The surface this binder covers is the face of a beta sheet in a YlxP-like protein from Clostridiaceae. It is largely hydrophobic, with valines, isoleucines and a phenylalanine beside a patch of small residues, and charged side chains toward one edge. The binder is a 63-residue miniprotein that lays two helices across it.

Target sequence: MVIAFGVFHLKLHEAHSLKEKRSVTQSLIHRIRNKFNASCSEVGLNDVIGDIEIGVCVVNSSKVVAEKQAAQIGEFIYNHAQAELIEERVELIYV

Starting binder: SIAETLRFVREGLLLFLEEFKEEGEEEEDEEEEKREIASFATFMFANKPNDPESALSKFRSII

Here is the predicted structure of the unmutated complex.
């Protein structure tokens, strides 16, 4: 069994309030959860208007599938987040 | 900072998995195991305590 987990840091250039930032953040989290059936949560910078830090976790019996899902989530964030992905890091654990 | 967060989550997951194995499951329900791991990972992300063992203890107290 393989666990893929990652943390993504995004810049949100157009938000002018924490309400706007949190709206973008929650929309992204919801879309990731639904599209990939992944655990996803805001993990830092929660009160910083211009920055989003989210964590994701996927679990699969196949290494290939877990890696593919992690890559697809990263690609999804890069292409479809309403914010700029500036840093990402993903790690694997083999059980 | 991302590196620190990942290190913390990794350590917490390894501790959680070690306790899971020590419980001596006779039959493995892979789907239940996946759900427990995902639930713990979500808890770790949301709470980010400075100590993985403290995080695990807190997680167990709410289940």
């Amino acid at each position: 069994m393989v666990i893929a987990f990652g943390v993504f840091h995004l810049k949100l250039h157009e938000a002018h309030s924490l309400k706007e930032k949190r709206s973008v953040t929650q929309s992204l989290i919801h879309r990731i959860r639904n599209k990939f059936n992944a655990s996803c949560s805001e993990v830092g910078l929660n009160d910083v208007i211009g920055d989003i830090e989210i964590g994701v976790c996927v679990v699969n019996s196949s290494k290939v599938v877990a890696e593919k899902q992690a890559a697809q989530i990263g690609e999804f964030i890069y292409n479809h987040a309403q914010a700029e992905l500036i840093e990402e890091r993903v790690e694997l654990i083999y059980v | 900072s991302i590196a620190e967060t990942l290190r913390f989550v990794r350590e917490g997951l390894l501790l959680f998995l070690e306790e899971f194995k020590e419980e001596g499951e006779e039959e493995e329900d892979e789907e239940e195991e996946k759900r427990e791991i995902a639930s713990f990972a979500t808890f770790m992300f949301a709470n980010k305590p400075n100590d993985p063992e403290s995080a695990l203890s807190k997680f167990r107290s709410i289940i």

Every structure and every verdict on binding here comes from computation, not measurement.

In the starting design, the binder's first helix sets I2 against target V7, H9, E87 and R89, gathers L6, V9, R10 and L13 around target F5, and reaches target V95 with L17. On the second helix, I37 meets target M1, I3 and V59, while F45 lies over target V43, G55, V56 and C57. Each step makes one or more changes to the best binder so far, called the parent, and is judged against it.

The first step, E30R/E33K, leaves predicted binding about where it was. Both changes turn an acid on the second helix into a base. Position 30 only grazes target S61 either way, and K33 makes less contact with target M1 than the glutamate did. Neither has a charged side chain as a partner, which may be why the reversal matters so little. The parent stays.

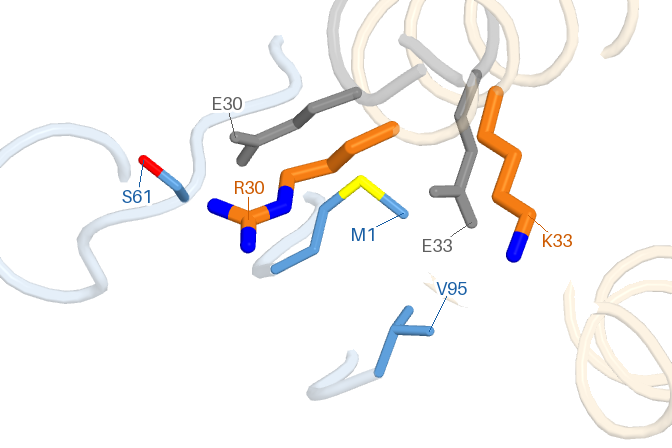
E30R/E33K near target M1, S61 and V95, with old side chains in gray, new ones in orange and target residues in blue. In every panel, a dashed line is a polar contact in that particular model; the text goes by what most predictions agree on, which may be fewer bonds.

L17I also makes no real difference to the prediction. On the first helix, the isoleucine keeps the leucine's contact with target V95 and adds target I3. One hydrophobic side chain stands in for another, the added contact brings no clear benefit, and the change is dropped.

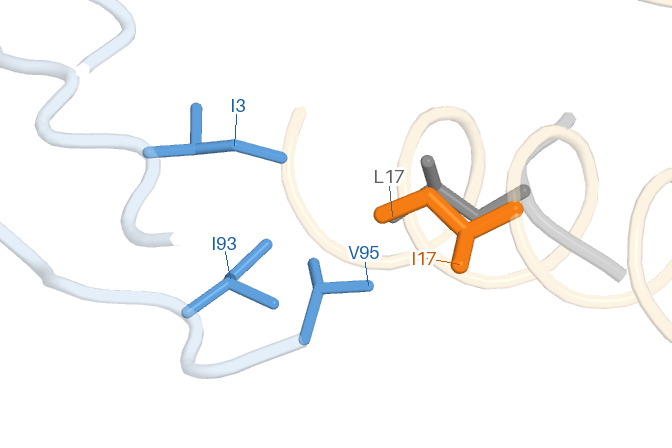
L17I beside target I3, I93 and V95.

With L6F/V9I, the design is more likely to bind, by the model, and becomes the parent. Binder F6 keeps target F5, V7 and R89, gives up G6 and reaches V90 and E91. Binder I9 rests on target F5 as the valine did, with an extra carbon. Nearby, binder I2 and T5 pick up contacts, while R10 and L13 lose target I93. Larger hydrophobic groups may seat the first helix better, but this step cannot divide the credit between them.

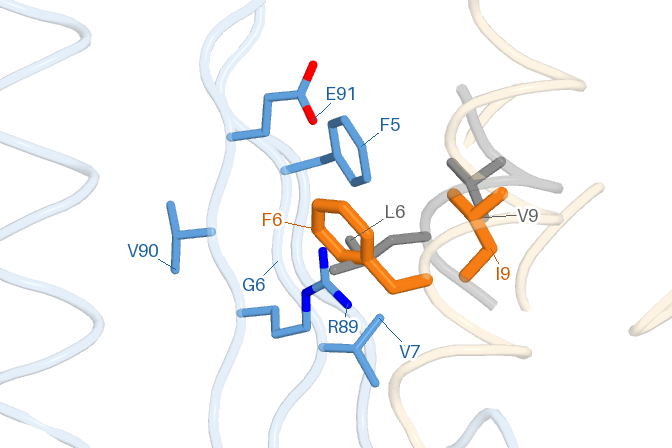
L6F/V9I with target F5, G6, V7, R89, V90 and E91.

F6S comes out roughly level with its parent in predicted binding. The small serine only brushes target F5, V7, R89 and E91, but binder R10 and L13 regain target I93, and R10 recovers a hydrogen bond to the backbone of target L92. Those gains may offset the missing ring, which appears to be dispensable. The parent keeps F6.

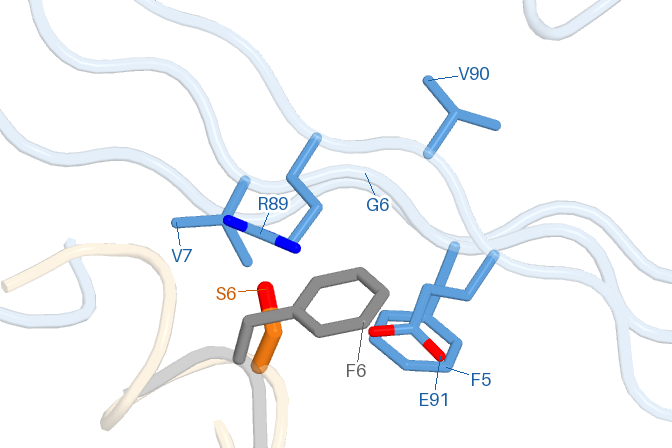
F6S among target F5, V7, R89 and E91.

I2W/I9M is predicted to impair binding and is discarded. In the parent, binder I2 nestles among target V7, H9, E53, E87, E88 and R89, and binder I9 touches target F5. The model cannot place the variant reliably, so there are no new contacts to read. Tryptophan may be too bulky for its site, or flexible methionine may fit less well than isoleucine, but both are guesses.

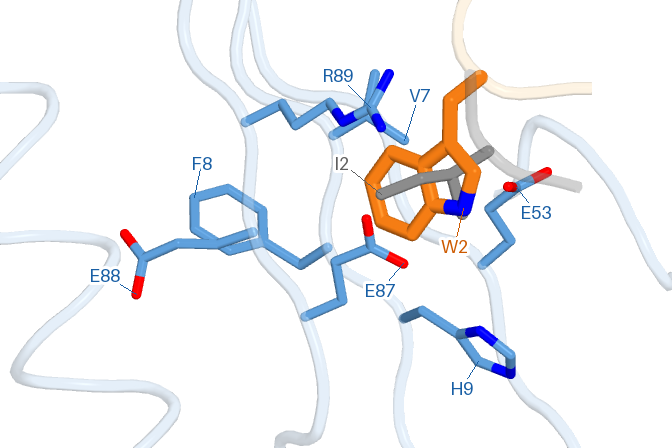
I2W with target V7, H9, E53, E87, E88 and R89.

A38Y/F45N makes the design less likely to bind, by the model. On the second helix, the parent's F45 spreads over target S39, C40, S41, V43, G55, V56 and C57, mostly small residues that leave room for a flat ring. The shorter, polar asparagine holds only S41 and V43. Binder A38 hardly reached target S39, whereas Y38 lies against target V58 and V59 and hydrogen-bonds to the V59 backbone. Losing the ring plausibly outweighs those gains, and neither change is kept.

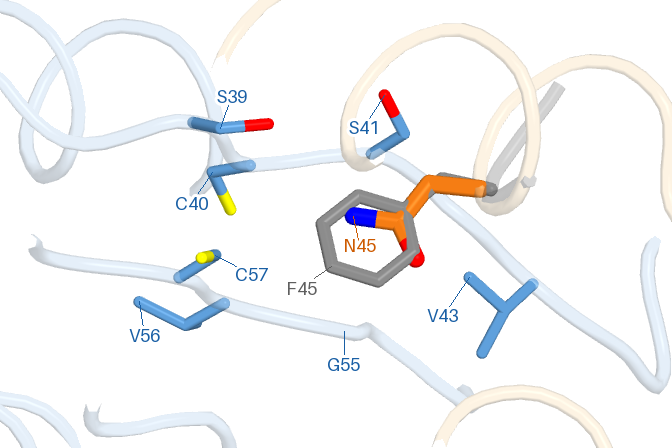
F45N over target S39, C40, S41, V43, G55, V56 and C57.

E30Q/K48P is predicted to improve binding, and both changes go forward. Binder Q30 trades the glutamate's contact with target M1 for a light touch on S61, while P48, in the loop after the second helix, sits against target V43 as the lysine did. The contacts do not explain the gain. Proline may stiffen the loop, or glutamine may ease repulsion within a very acidic stretch of the binder.

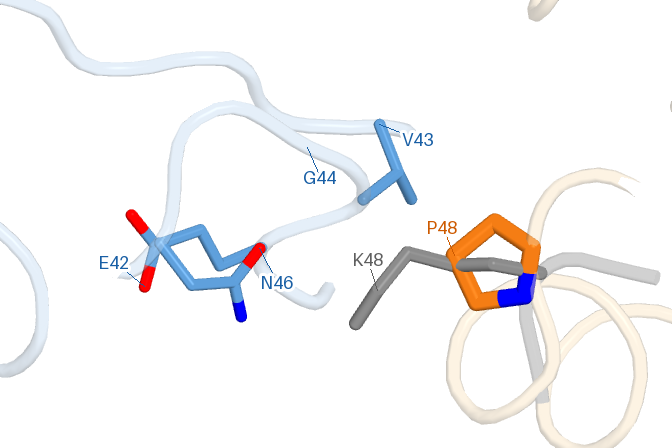
K48P near target E42, V43, G44 and N46.

The model rates F45L/A46E less likely to bind, so the parent stands. Binder L45 still reaches target S39, V43, G55 and V56 but lets go of C40, S41 and C57. Position 46, previously without a steady partner, now skims target R33 and S41. Leucine is hydrophobic yet covers less than phenylalanine, which suggests that shape matters here, although the new charge could share the blame.

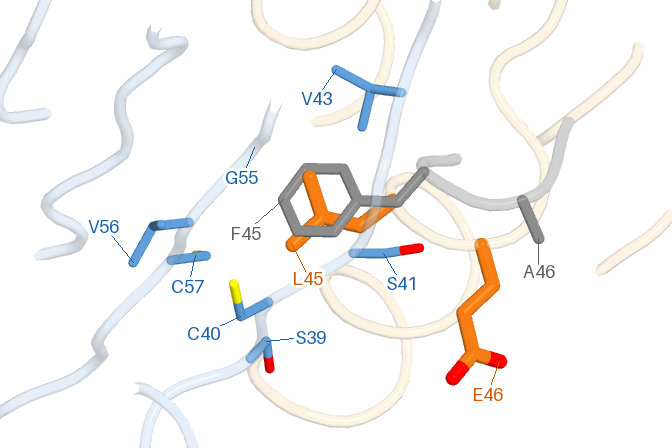
F45L/A46E with target S39, C40, S41, V43, G55, V56 and C57.

R10L/L13Y is predicted to impair binding severely and is rejected. Both original residues lean on target F5, and R10 also forms a salt bridge with target E91. No trustworthy pose emerges for the variant. Leucine cannot make that salt bridge, and tyrosine brings a larger ring with a polar tip to a hydrophobic spot, so either change could be responsible.

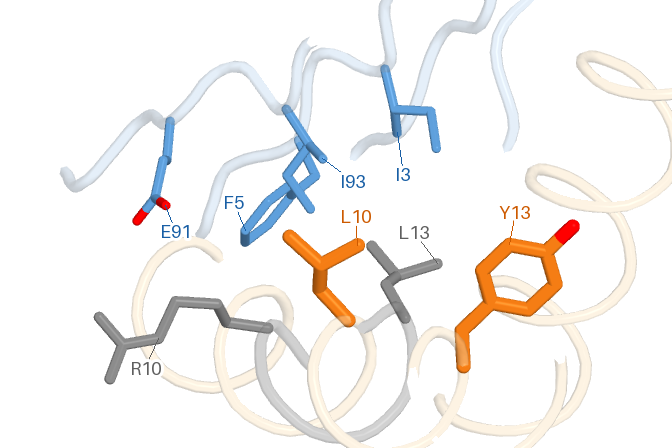
R10L/L13Y laid onto the parent's pose, with target I3, F5, E91 and I93.

After K21R/E25M, the design is about as likely to bind as before, by the model. Both positions lie in the loop between the helices and start with no stable target contact. R21 just reaches target V95, and M25 finds no lasting partner. This loop seems to contribute little directly, and the changes are left behind.

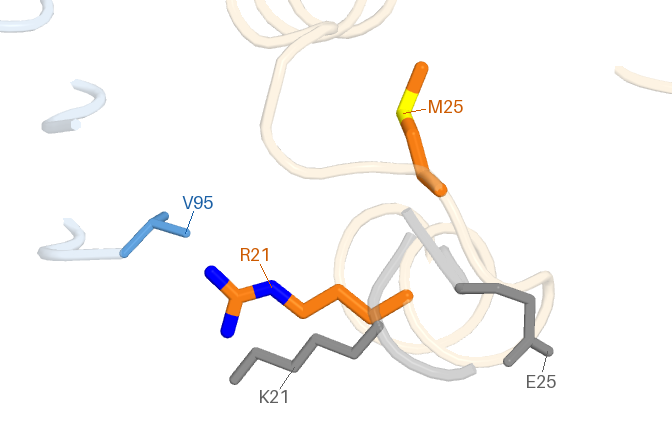
K21R/E25M with target V95.

F6D/T42H makes binding far less likely in the model and is not kept. Binder D6 stays against target F5, R89 and E91 but loses V7 and V90, and its negative charge sits close to that of E91. Binder R10 also loses its packing against E91. At position 42, the threonine's hydrogen bond to target S39 gives way to glancing contacts with R33, S39 and S41. Since serine was tolerated at position 6, charge repulsion is a better suspect than the missing ring, though the histidine may hurt too.

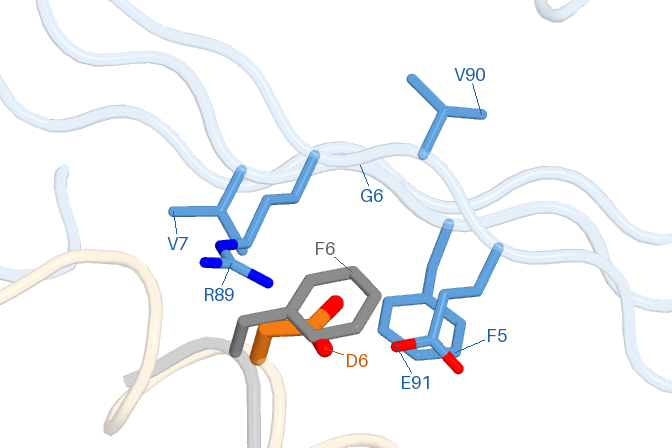
F6D among target F5, V7, R89, V90 and E91.

L17V improves predicted binding and joins the parent. In this background the leucine touches target I3 and V95, while the shorter valine touches only V95. The gain belongs to this single change, but the contacts do not account for it. Isoleucine, also beta-branched, made no difference in an earlier parent, so the smaller size may be what suits this spot.

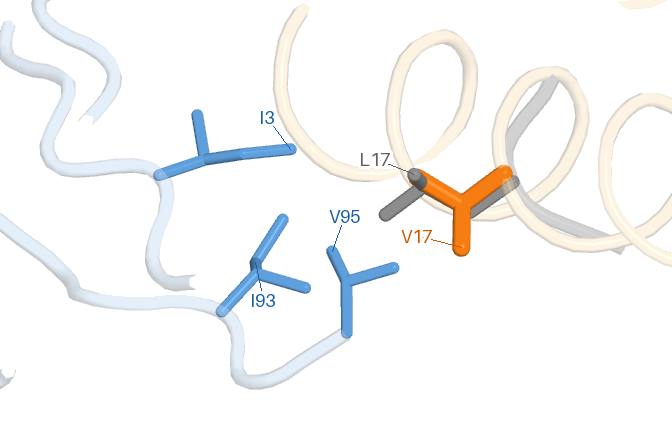
L17V beside target I3, I93 and V95.

For F45P, the model predicts a large loss of binding. Of the whole target patch under the phenylalanine, proline retains only V43. Binder A38 and T42 gain contacts with parts of that patch, evidently without making up for it. Proline can also distort a helix, so the loss may reflect both the missing ring and a disturbed backbone. F45 stays.

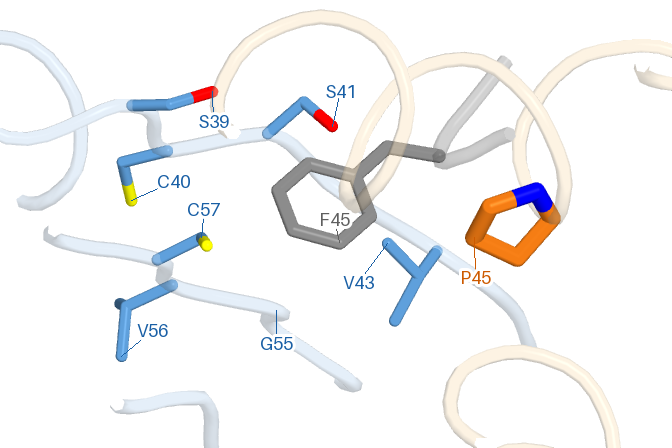
F45P over target S39, C40, S41, V43, G55, V56 and C57.

K34A/A38S is expected to impair binding, and the parent is unchanged. The long side chain of binder K34 lies along target M1, V59 and N60, whereas alanine reaches only V59. Binder S38 keeps the backbone hydrogen bond that A38 makes to target S39 in this parent. The lysine's lost reach is the visible difference, though serine's weaker preference for helices could also count.

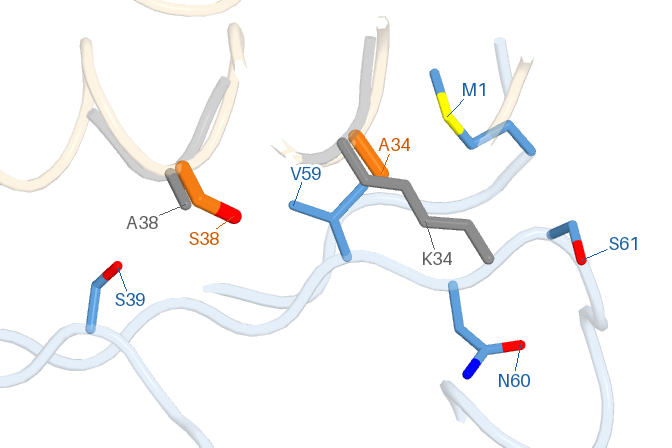
K34A/A38S with target M1, S39, V59, N60 and S61.

N47Q yields a design more likely to bind, by the model, and is carried forward. Neither asparagine nor the longer glutamine holds a contact with the target from this loop position. Elsewhere, binder K34 gains a hydrogen bond to target S61. The effect is presumably indirect, and the contacts do not show how it arises.

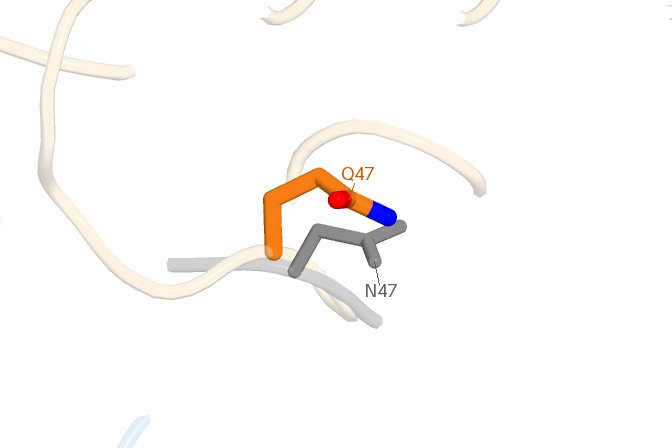
N47Q, with no target residue close enough to be drawn.

I2V/E25M lowers the predicted chance of binding and is set aside. Binder V2 keeps target V7, H9, E87 and R89 but no longer presses against E53 or E88, and its backbone hydrogen bond moves from E87 to E53. Binder M25 only grazes target V95. E25M was part of a neutral pair earlier, so the smaller side chain at position 2 is the likelier cause.

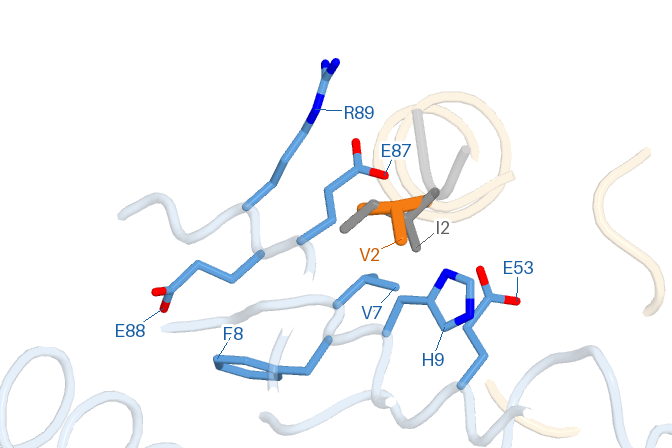
I2V with target V7, H9, E53, E87, E88 and R89.

I2V/F45L is much less likely to bind, by the model, and is also dropped. Binder V2 shows the same reduced contacts as before, while L45 loses target S41 and C57. New hydrogen bonds form from binder T5 and T42, but those from K34 and A38 disappear. Each change has already appeared in a losing pair, and trimming a broad contact on both helices at once may compound the cost.

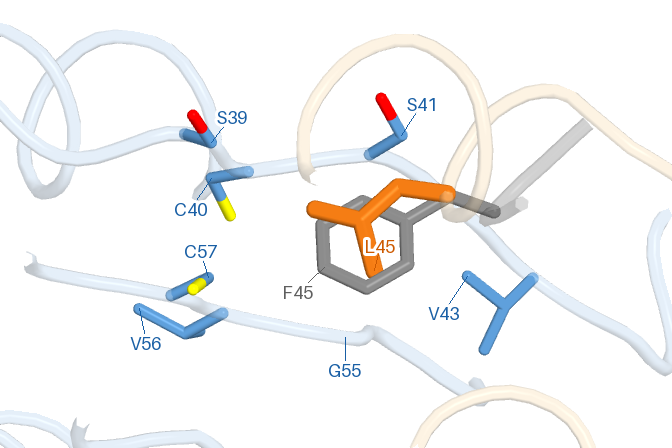
F45L over target S39, C40, S41, V43, G55, V56 and C57.

The best design overall carries L6F/V9I/L17V/E30Q/N47Q/K48P. By the model, it is far more likely to bind than the starting design, and its interface is predicted with confidence.

Final binder: SIAETFRFIREGLLLFVEEFKEEGEEEEDQEEEKREIASFATFMFAQPPNDPESALSKFRSII

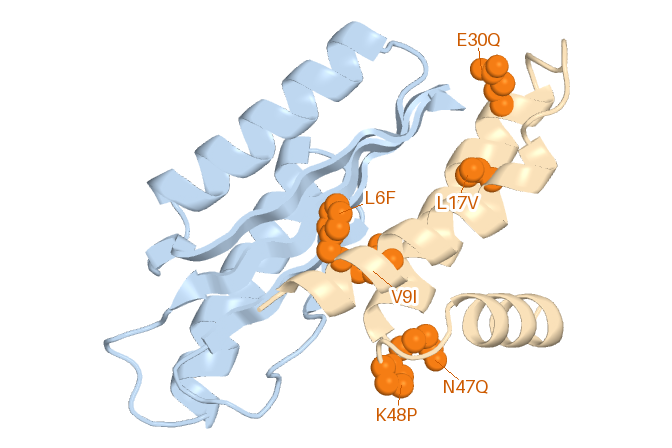
The final complex, with the target in pale blue, the binder in pale orange and side chains that differ from the start as orange spheres.

Against this target, the predictions favor a well-fitted hydrophobic anchor on each helix. Binder position 45 does best with phenylalanine, lying over the small residues around target G55 and C57, and every variant with leucine, asparagine or proline there fares worse. Position 2 does best with isoleucine, between target V7, H9 and the stretch from E87 to R89, while variants with valine or tryptophan lose ground. Most of these comparisons include a second change, so the pattern is stronger evidence than any one result.

Around the anchors, the favored binder covers target F5 with F6, I9 and L13, keeps R10 beside target E91, offers a compact V17 to target V95, and extends K34 toward target M1, V59 and S61. Position 6 tolerates serine, but an acid so close to target E91 is best avoided, as are the pairs R10L/L13Y and K34A/A38S. The charge reversals at positions 30 and 33 and the paired changes in the loop between the helices do little. The model does prefer Q47, and Q30 together with P48, although none of them adds a firm contact of its own.